Designing a minibinder against a Microbulbifer TonB family protein

Our target is a TonB family protein from Microbulbifer, possibly a single domain of it: MKIKHFALALPLLAAAISVDAMPRLNGVKQQNVSQKYETDLTRHTLKNISYPRRAQEKGWEGEVLLKISINKKGEVQEIQVVKESNYSSLNREALRSVERANPYPAIPDELGTDTYFFTVPINFKMSG

We begin with this 84-residue helical minibinder: SLSSYSEEEREEIKRILLEGLEQFAKMFELDPDEYDFNEKEIVESVKDEKFLRERGEALLNEDGKAIYSVLLEFYQMYFIKKNQ

Predicted starting complex, target first:
């Protein structure tokens, strides 16, 4: 598993929400399979987030943006850190959430690829 | 910039986010607990000057990326709290 840092990149998920964030009466439009798959990947990642205890006690907040590649079986091949938070503990926990999520759901055959890339923003925010 | 948001602007931001939540909930297939948590975070967010300063203008412009980012952030908070 490789870790790379990358200059600021806009999240791919934002594009998925843009015009097509609106539900469709029959969610079978041309981006149906890819959009649902990316939602599933995001949901799968986020269910594994926890807050590092010391960071939570100190009130540290931040966003970590990860670009992840998976193979056909859903096994993580590479994690690129597109954006770091100011706190290394949050950055490490974001990476651990992906490790705990591994493996992801397998790439649907309909997508016709052996490697899939997706971007997940992981926000550490203290709720009120 | 350093402004407080008016009550009307806060209500408009809340309406925009609640409307977005309806669509987000369908896309992410939110269960009732996840939906209720998101809804409560939206209601509280428009009372938070830091949130409004950081997000308010984009939300008032109905920027879809900004709306999604906020809703996803609140969704993530649910799991953070649940996994404590």
């Amino acid at each position: 598993m490789k870790i790379k840092h990358f200059a600021l990149a806009l999240p791919l998920l934002a594009a998925a929400i843009s015009v097509d964030a609106m539900p469709r009466l029959n969610g079978v439009k041309q981006q149906n399979v890819s959009q649902k798959y990316e939602t599933d990947l995001t949901r799968h990642t986020l269910k594994n987030i926890s807050y590092p205890r010391r960071a939570q006690e100190k009130g540290w907040e931040g966003e970590v943006l990860l670009k992840i590649s998976i193979n056909k079986k859903g096994e993580v091949q590479e994690i690129q850190v597109v954006k770091e938070s100011n706190y290394s503990s949050l950055n490490r926990e974001a990476l651990r959430s992906v490790e705990r999520a591994n493996p992801y759901p397998a790439i649907p055959d309909e997508l016709g690829t052996d490697t899939y890339f997706f971007t997940v923003p992981i926000n550490f925010k203290m709720s009120g | 910039s350093l402004s407080s948001y008016s009550e009307e602007e806060r209500e408009e931001i809340k309406r925009i986010l609640l409307e977005g939540l309806e669509q987000f909930a369908k896309m992410f297939e939110l269960d009732p607990d996840e939906y209720d948590f998101n809804e409560k975070e939206i209601v509280e967010s428009v009372k938070d000057e830091k949130f409004l300063r950081e997000r308010g203008e984009a939300l008032l412009n109905e920027d879809g990326k900004a709306i999604y980012s906020v809703l996803l952030e609140f969704y993530q908070m649910y799991f953070i709290k649940k996994n404590q």

The site spans a target helix bearing T39, T42, R43, L46 and K47, the loop I49 to Y51, and the strand P121 to F124, followed by K125 and S127. The binder's F28 rests on that helix, while its fourth helix reaches across helix, loop and strand. All structures and outcomes here are computed; nothing has been measured. Each variant is built on the best design so far, which we call the template.

1. Does the M27H+Y68I variant still hold onto the target as well as before? No, it is predicted to hold far less well. In the template, the binder's M27 only grazes the target's T39, and its Y68 has no lasting contact. The variant cannot be placed reliably, a loss those sparse contacts do not explain.

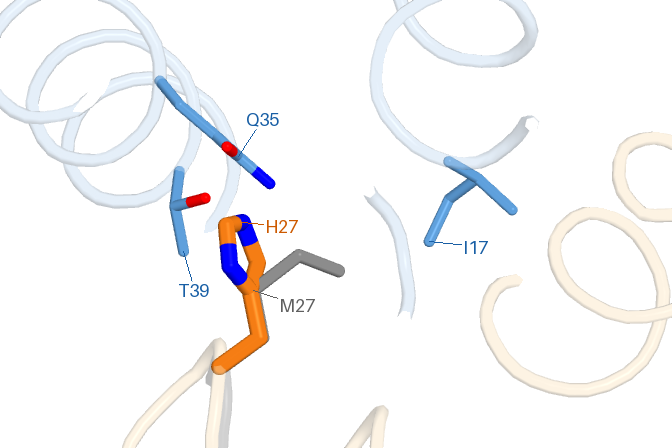
M27H laid onto the template's pose near target I17, Q35 and T39, with the old side chain gray, the new one orange and target residues blue. Dashes in these pictures mark polar contacts in a single prediction; the discussion ignores those that don't recur across predictions.

2. Is R15K+F79I harmful or helpful to the complex? Helpful, by prediction, and this becomes the template. Binder position 15 stays out of contact. At 79, the ring lay against the target's L46 and K47, whereas isoleucine meets K47 and I49. The binder shifts, bringing its F28 against target R43 and its L72 against target T42. Perhaps the smaller side chain lets it settle better.

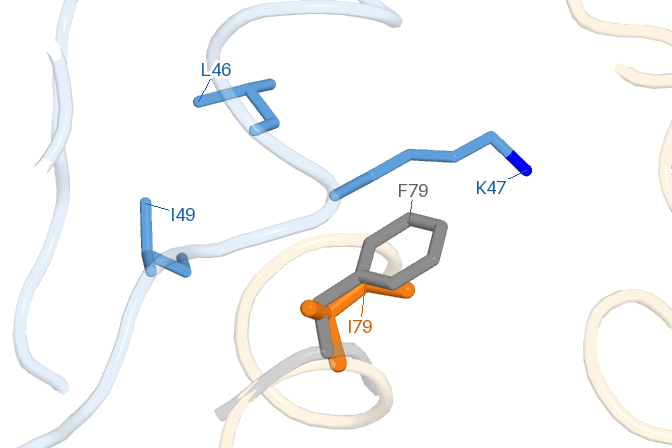
F79I with target L46, K47 and I49.

3. Which binds more strongly, F28E+G64L+I79A or the template? The template is predicted to, by far, and the variant finds no dependable pose. Binder F28 covered target T39, T42 and R43, and binder I79 covered target K47 and I49, while G64 had no partner. Losing hydrophobic packing is a likely cause, though leucine at 64 could also disturb the fold.

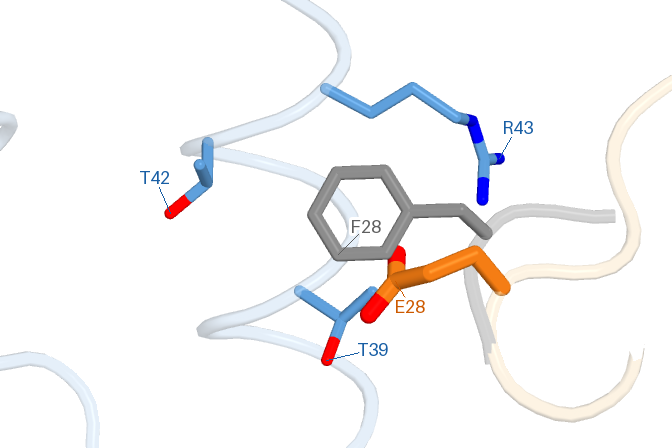
F28E laid onto the template's pose, with target T39, T42 and R43.

4. Does binding survive I79N+I80F intact? Yes, predicted binding improves, and we carry both replacements forward. The binder's N79 packs against target L46 and I49 and hydrogen-bonds to the L46 backbone. Its F80 keeps isoleucine's contacts with target I49 and Y51 and adds S50, N123 and F124, so the broad ring plausibly helps by spanning loop and strand. As the pose moves, binder Q23 and M27 also reach target L25.

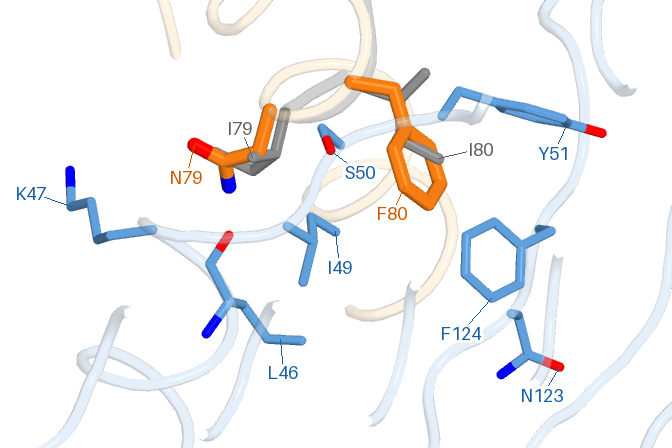
I79N+I80F with target L46, I49, S50, Y51, N123 and F124.

5. Where does E12R+S69K land relative to the template? Far below it in the prediction, with no reliable placement. Neither original residue steadily touches the target, so contacts offer no explanation. Added positive charge may be unwelcome near a site rich in lysine and arginine.

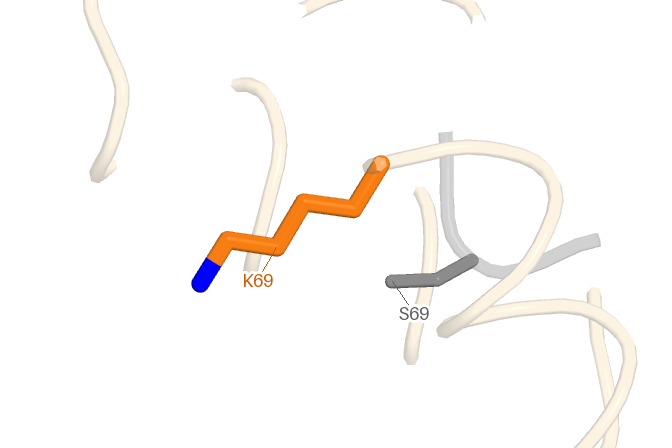
S69K laid onto the template's pose, with no target residue near enough to draw.

6. Does P32K+R55H+E73M hold onto the target as well as before? Yes, and it is expected to hold better, making it our template. Binder positions 32 and 55 remain off the interface. E73 touched target N123 and formed a salt bridge with K125; methionine instead lies against that lysine. Salt bridges appear from binder E54 to target K125 and from binder E29 to target K36, so the gain may reflect rearranged charge pairing.

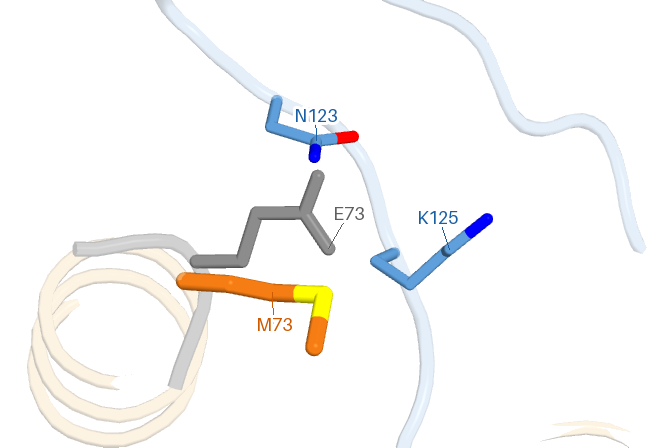
E73M with target N123 and K125.

7. Is K26E+Q76A harmful or helpful? Neither; it is modelled as roughly neutral, and the template stays. Binder position 26 has no steady partner either way. Alanine gives up Q76's packing and its hydrogen bonds to the target's P121 and N123 backbone, merely brushing I49 and N123. New packing by binder L72 and M73 may compensate.

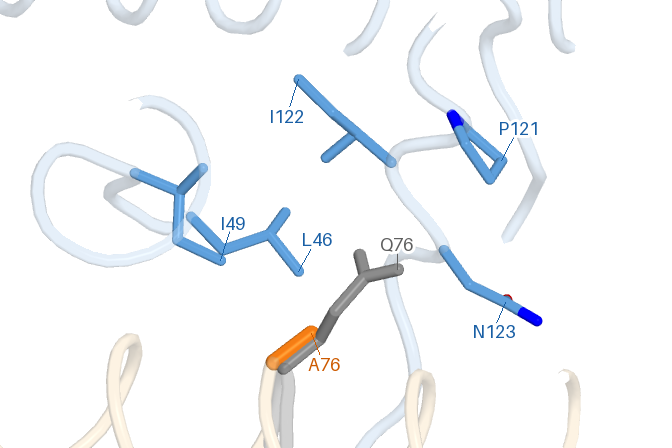
Q76A with target L46, I49, P121, I122 and N123.

8. Rank F24Y+E41I+Y75Q against the template: which binds more strongly? The template, by a wide predicted margin. Binder position 75 still meets target L46, and the new Y24 only skims target L25, but E41I removes a hydrogen bond to target S127. Salt bridges to target K36 and K47 also vanish. These polar losses may matter, though we cannot single out one replacement.

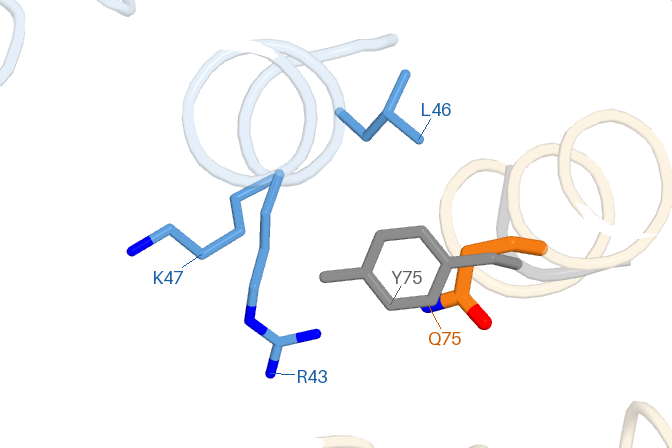
Y75Q with target R43, L46 and K47.

9. Does binding survive E29D+I67V+N79D intact? No, computed binding weakens greatly. Binder position 67 keeps its contact with target L25, but the shorter D29 no longer pairs with target K36 and R43. D79 gives up packing against target L46 and I49, nonpolar neighbours that probably suit a charge poorly. Bridges to target K47 and K125 go too.

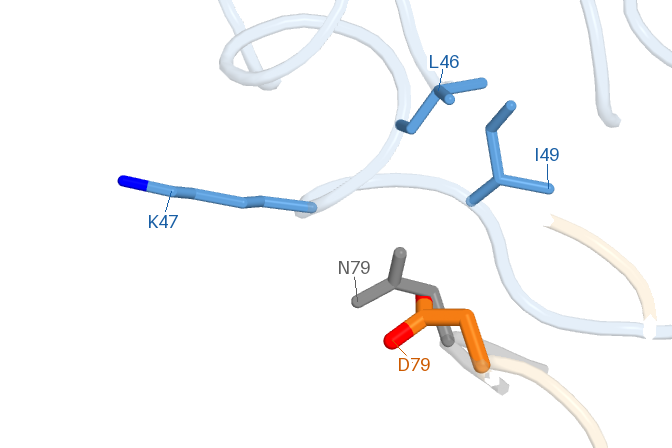
N79D with target L46, K47 and I49.

10. Where does M27K+E39A land relative to the template? Below it, by prediction. Binder position 39 makes no lasting contact in either form. M27 nestled against the target's P23 and L25, whereas lysine lies against T39 in a shifted pose. That nonpolar patch probably prefers methionine.

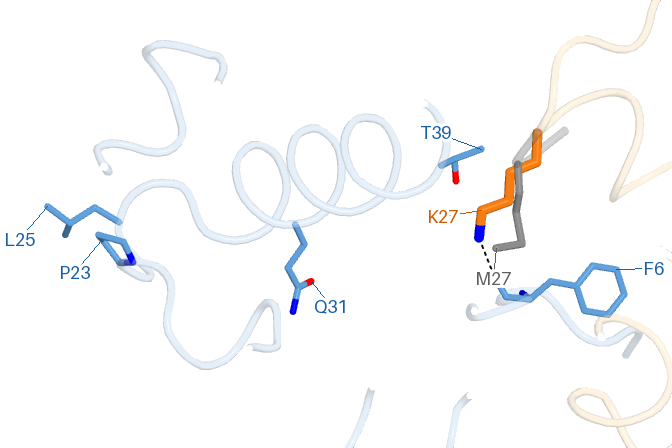
M27K with target P23, L25 and T39.

11. Does E29K+K65D still hold on as well as before? Yes, about as well in the model, so the template stays. Reversing binder residue 29's charge removes its bridges to target K36 and R43. Meanwhile position 65, formerly just brushing target M22, gains a salt bridge to R24 and a hydrogen bond to the F6 backbone. Gain and loss may cancel.

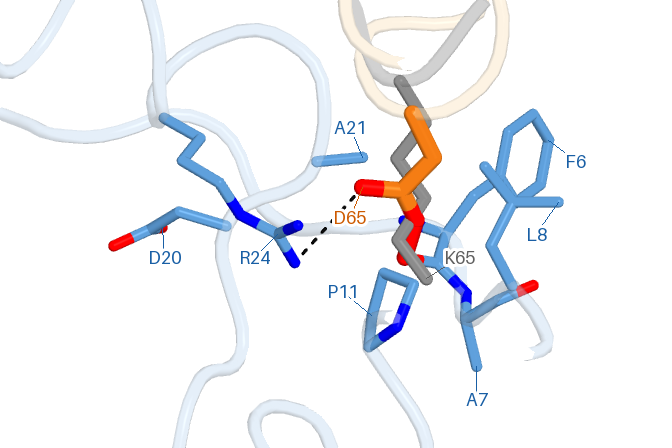
K65D with target F6, D20, A21 and R24.

12. Is L2D+S69N harmful or helpful? Neither, the prediction says, and we keep the template. Binder position 2 stays clear of the target, and 69 loses only a glancing touch on target M22. The pose shifts, but little seems to depend on these exchanges.

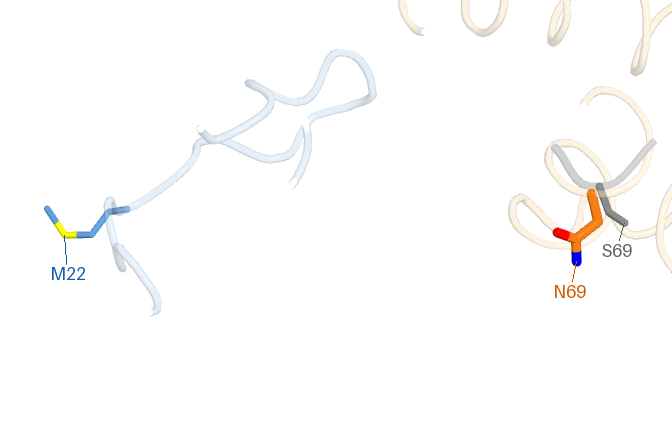
S69N with target M22.

13. Which binds more strongly, M27K+E44I or the template? The template is predicted to be far stronger, and the variant has no trustworthy pose. Again we remove the methionine that covers target P23 and L25. Binder E44 had no steady partner, so contacts do not explain why this fares worse than M27K+E39A.

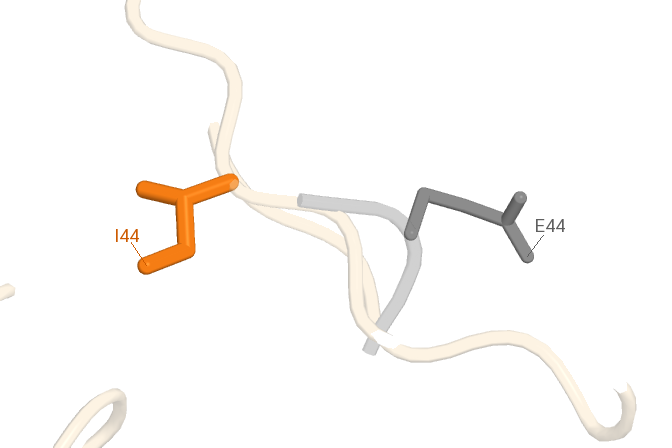
E44I laid onto the template's pose, with no target residue near enough to draw.

14. Does binding survive Q23R+E34R+F80N intact? No, it is expected to weaken sharply. The new arginines abandon the packing against target L25 and the bridge to target K47. Binder N80 retains target Y51 and hydrogen-bonds to the N123 backbone, but lacks the ring's wide coverage. The pose shifts and bridges to target K36 and K125 break, so the causes are probably several.

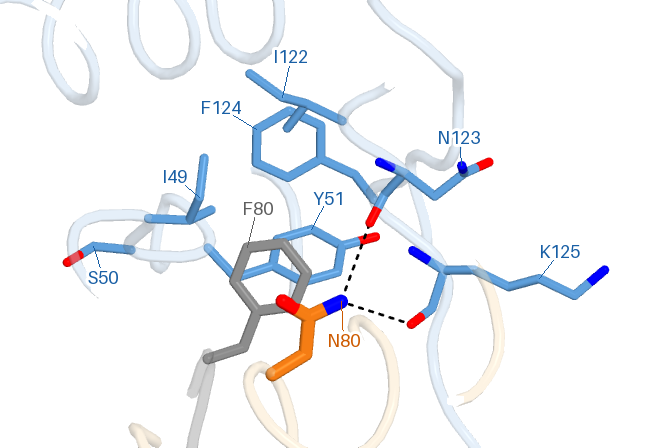
F80N with target I49, S50, Y51, N123 and F124.

15. Where does F28Q+N79I land relative to the template? Far below it in predicted binding. Binder Q28 has a backbone hydrogen bond to target R43 but loses the ring's packing, and I79 keeps target I49 without L46. Bridges to target K36, K47 and K125 disappear. Since isoleucine at 79 featured in an earlier improvement, suspicion falls more on F28Q.

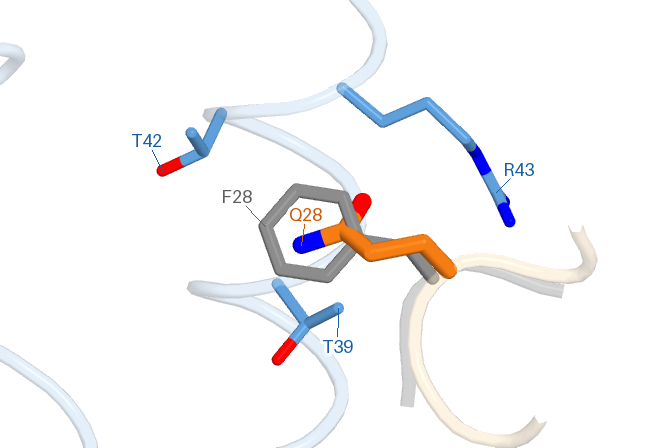
F28Q with target T39, T42 and R43.

16. Does F28L+E29M hold onto the target as well as before? No, its modelled hold is much weaker. Leucine packs against target T39 but no longer against T42 or R43, and methionine cannot form E29's salt bridges. Backbone hydrogen bonds to target R43, and a new bridge to it from binder E34, apparently fail to compensate.

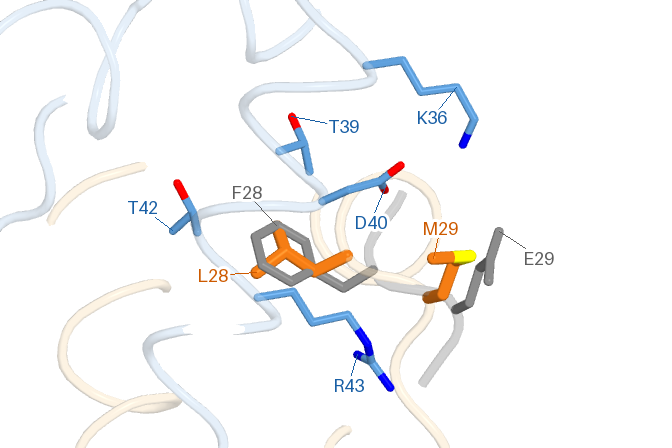
F28L+E29M with target K36, T39, D40, T42 and R43.

The best design is variant 6, which carries R15K+P32K+R55H+E73M+F79N+I80F relative to the start and is predicted to bind far better, with a confidently modelled interface: SLSSYSEEEREEIKKILLEGLEQFAKMFELDKDEYDFNEKEIVESVKDEKFLREHGEALLNEDGKAIYSVLLMFYQMYNFKKNQ

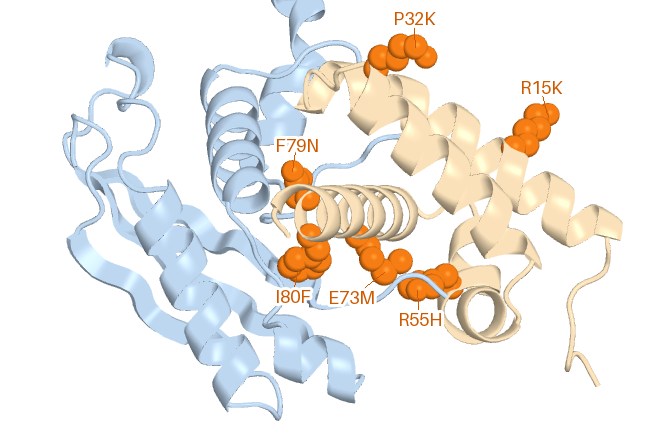
The whole final complex, target pale blue and binder pale orange, with side chains that differ from the start as orange spheres.

What, then, does this target want? Replacements always come in groups here, so individual roles remain inferences. The predictions favor phenylalanine at binder position 28 against the target helix and at 80 between loop and strand. They favor methionine at 27 against target P23 and L25, methionine at 73 against target K125, and a modest, uncharged side chain at 79. Around this packing, binder glutamates 29, 34 and 54 pair with the target's K36, R43, K47 and K125, while binder Q76 seems more dispensable than its contacts suggest. The predictions disfavor removing either ring, putting charge at 27 or 79, and surrendering salt bridges without gaining comparable contacts elsewhere.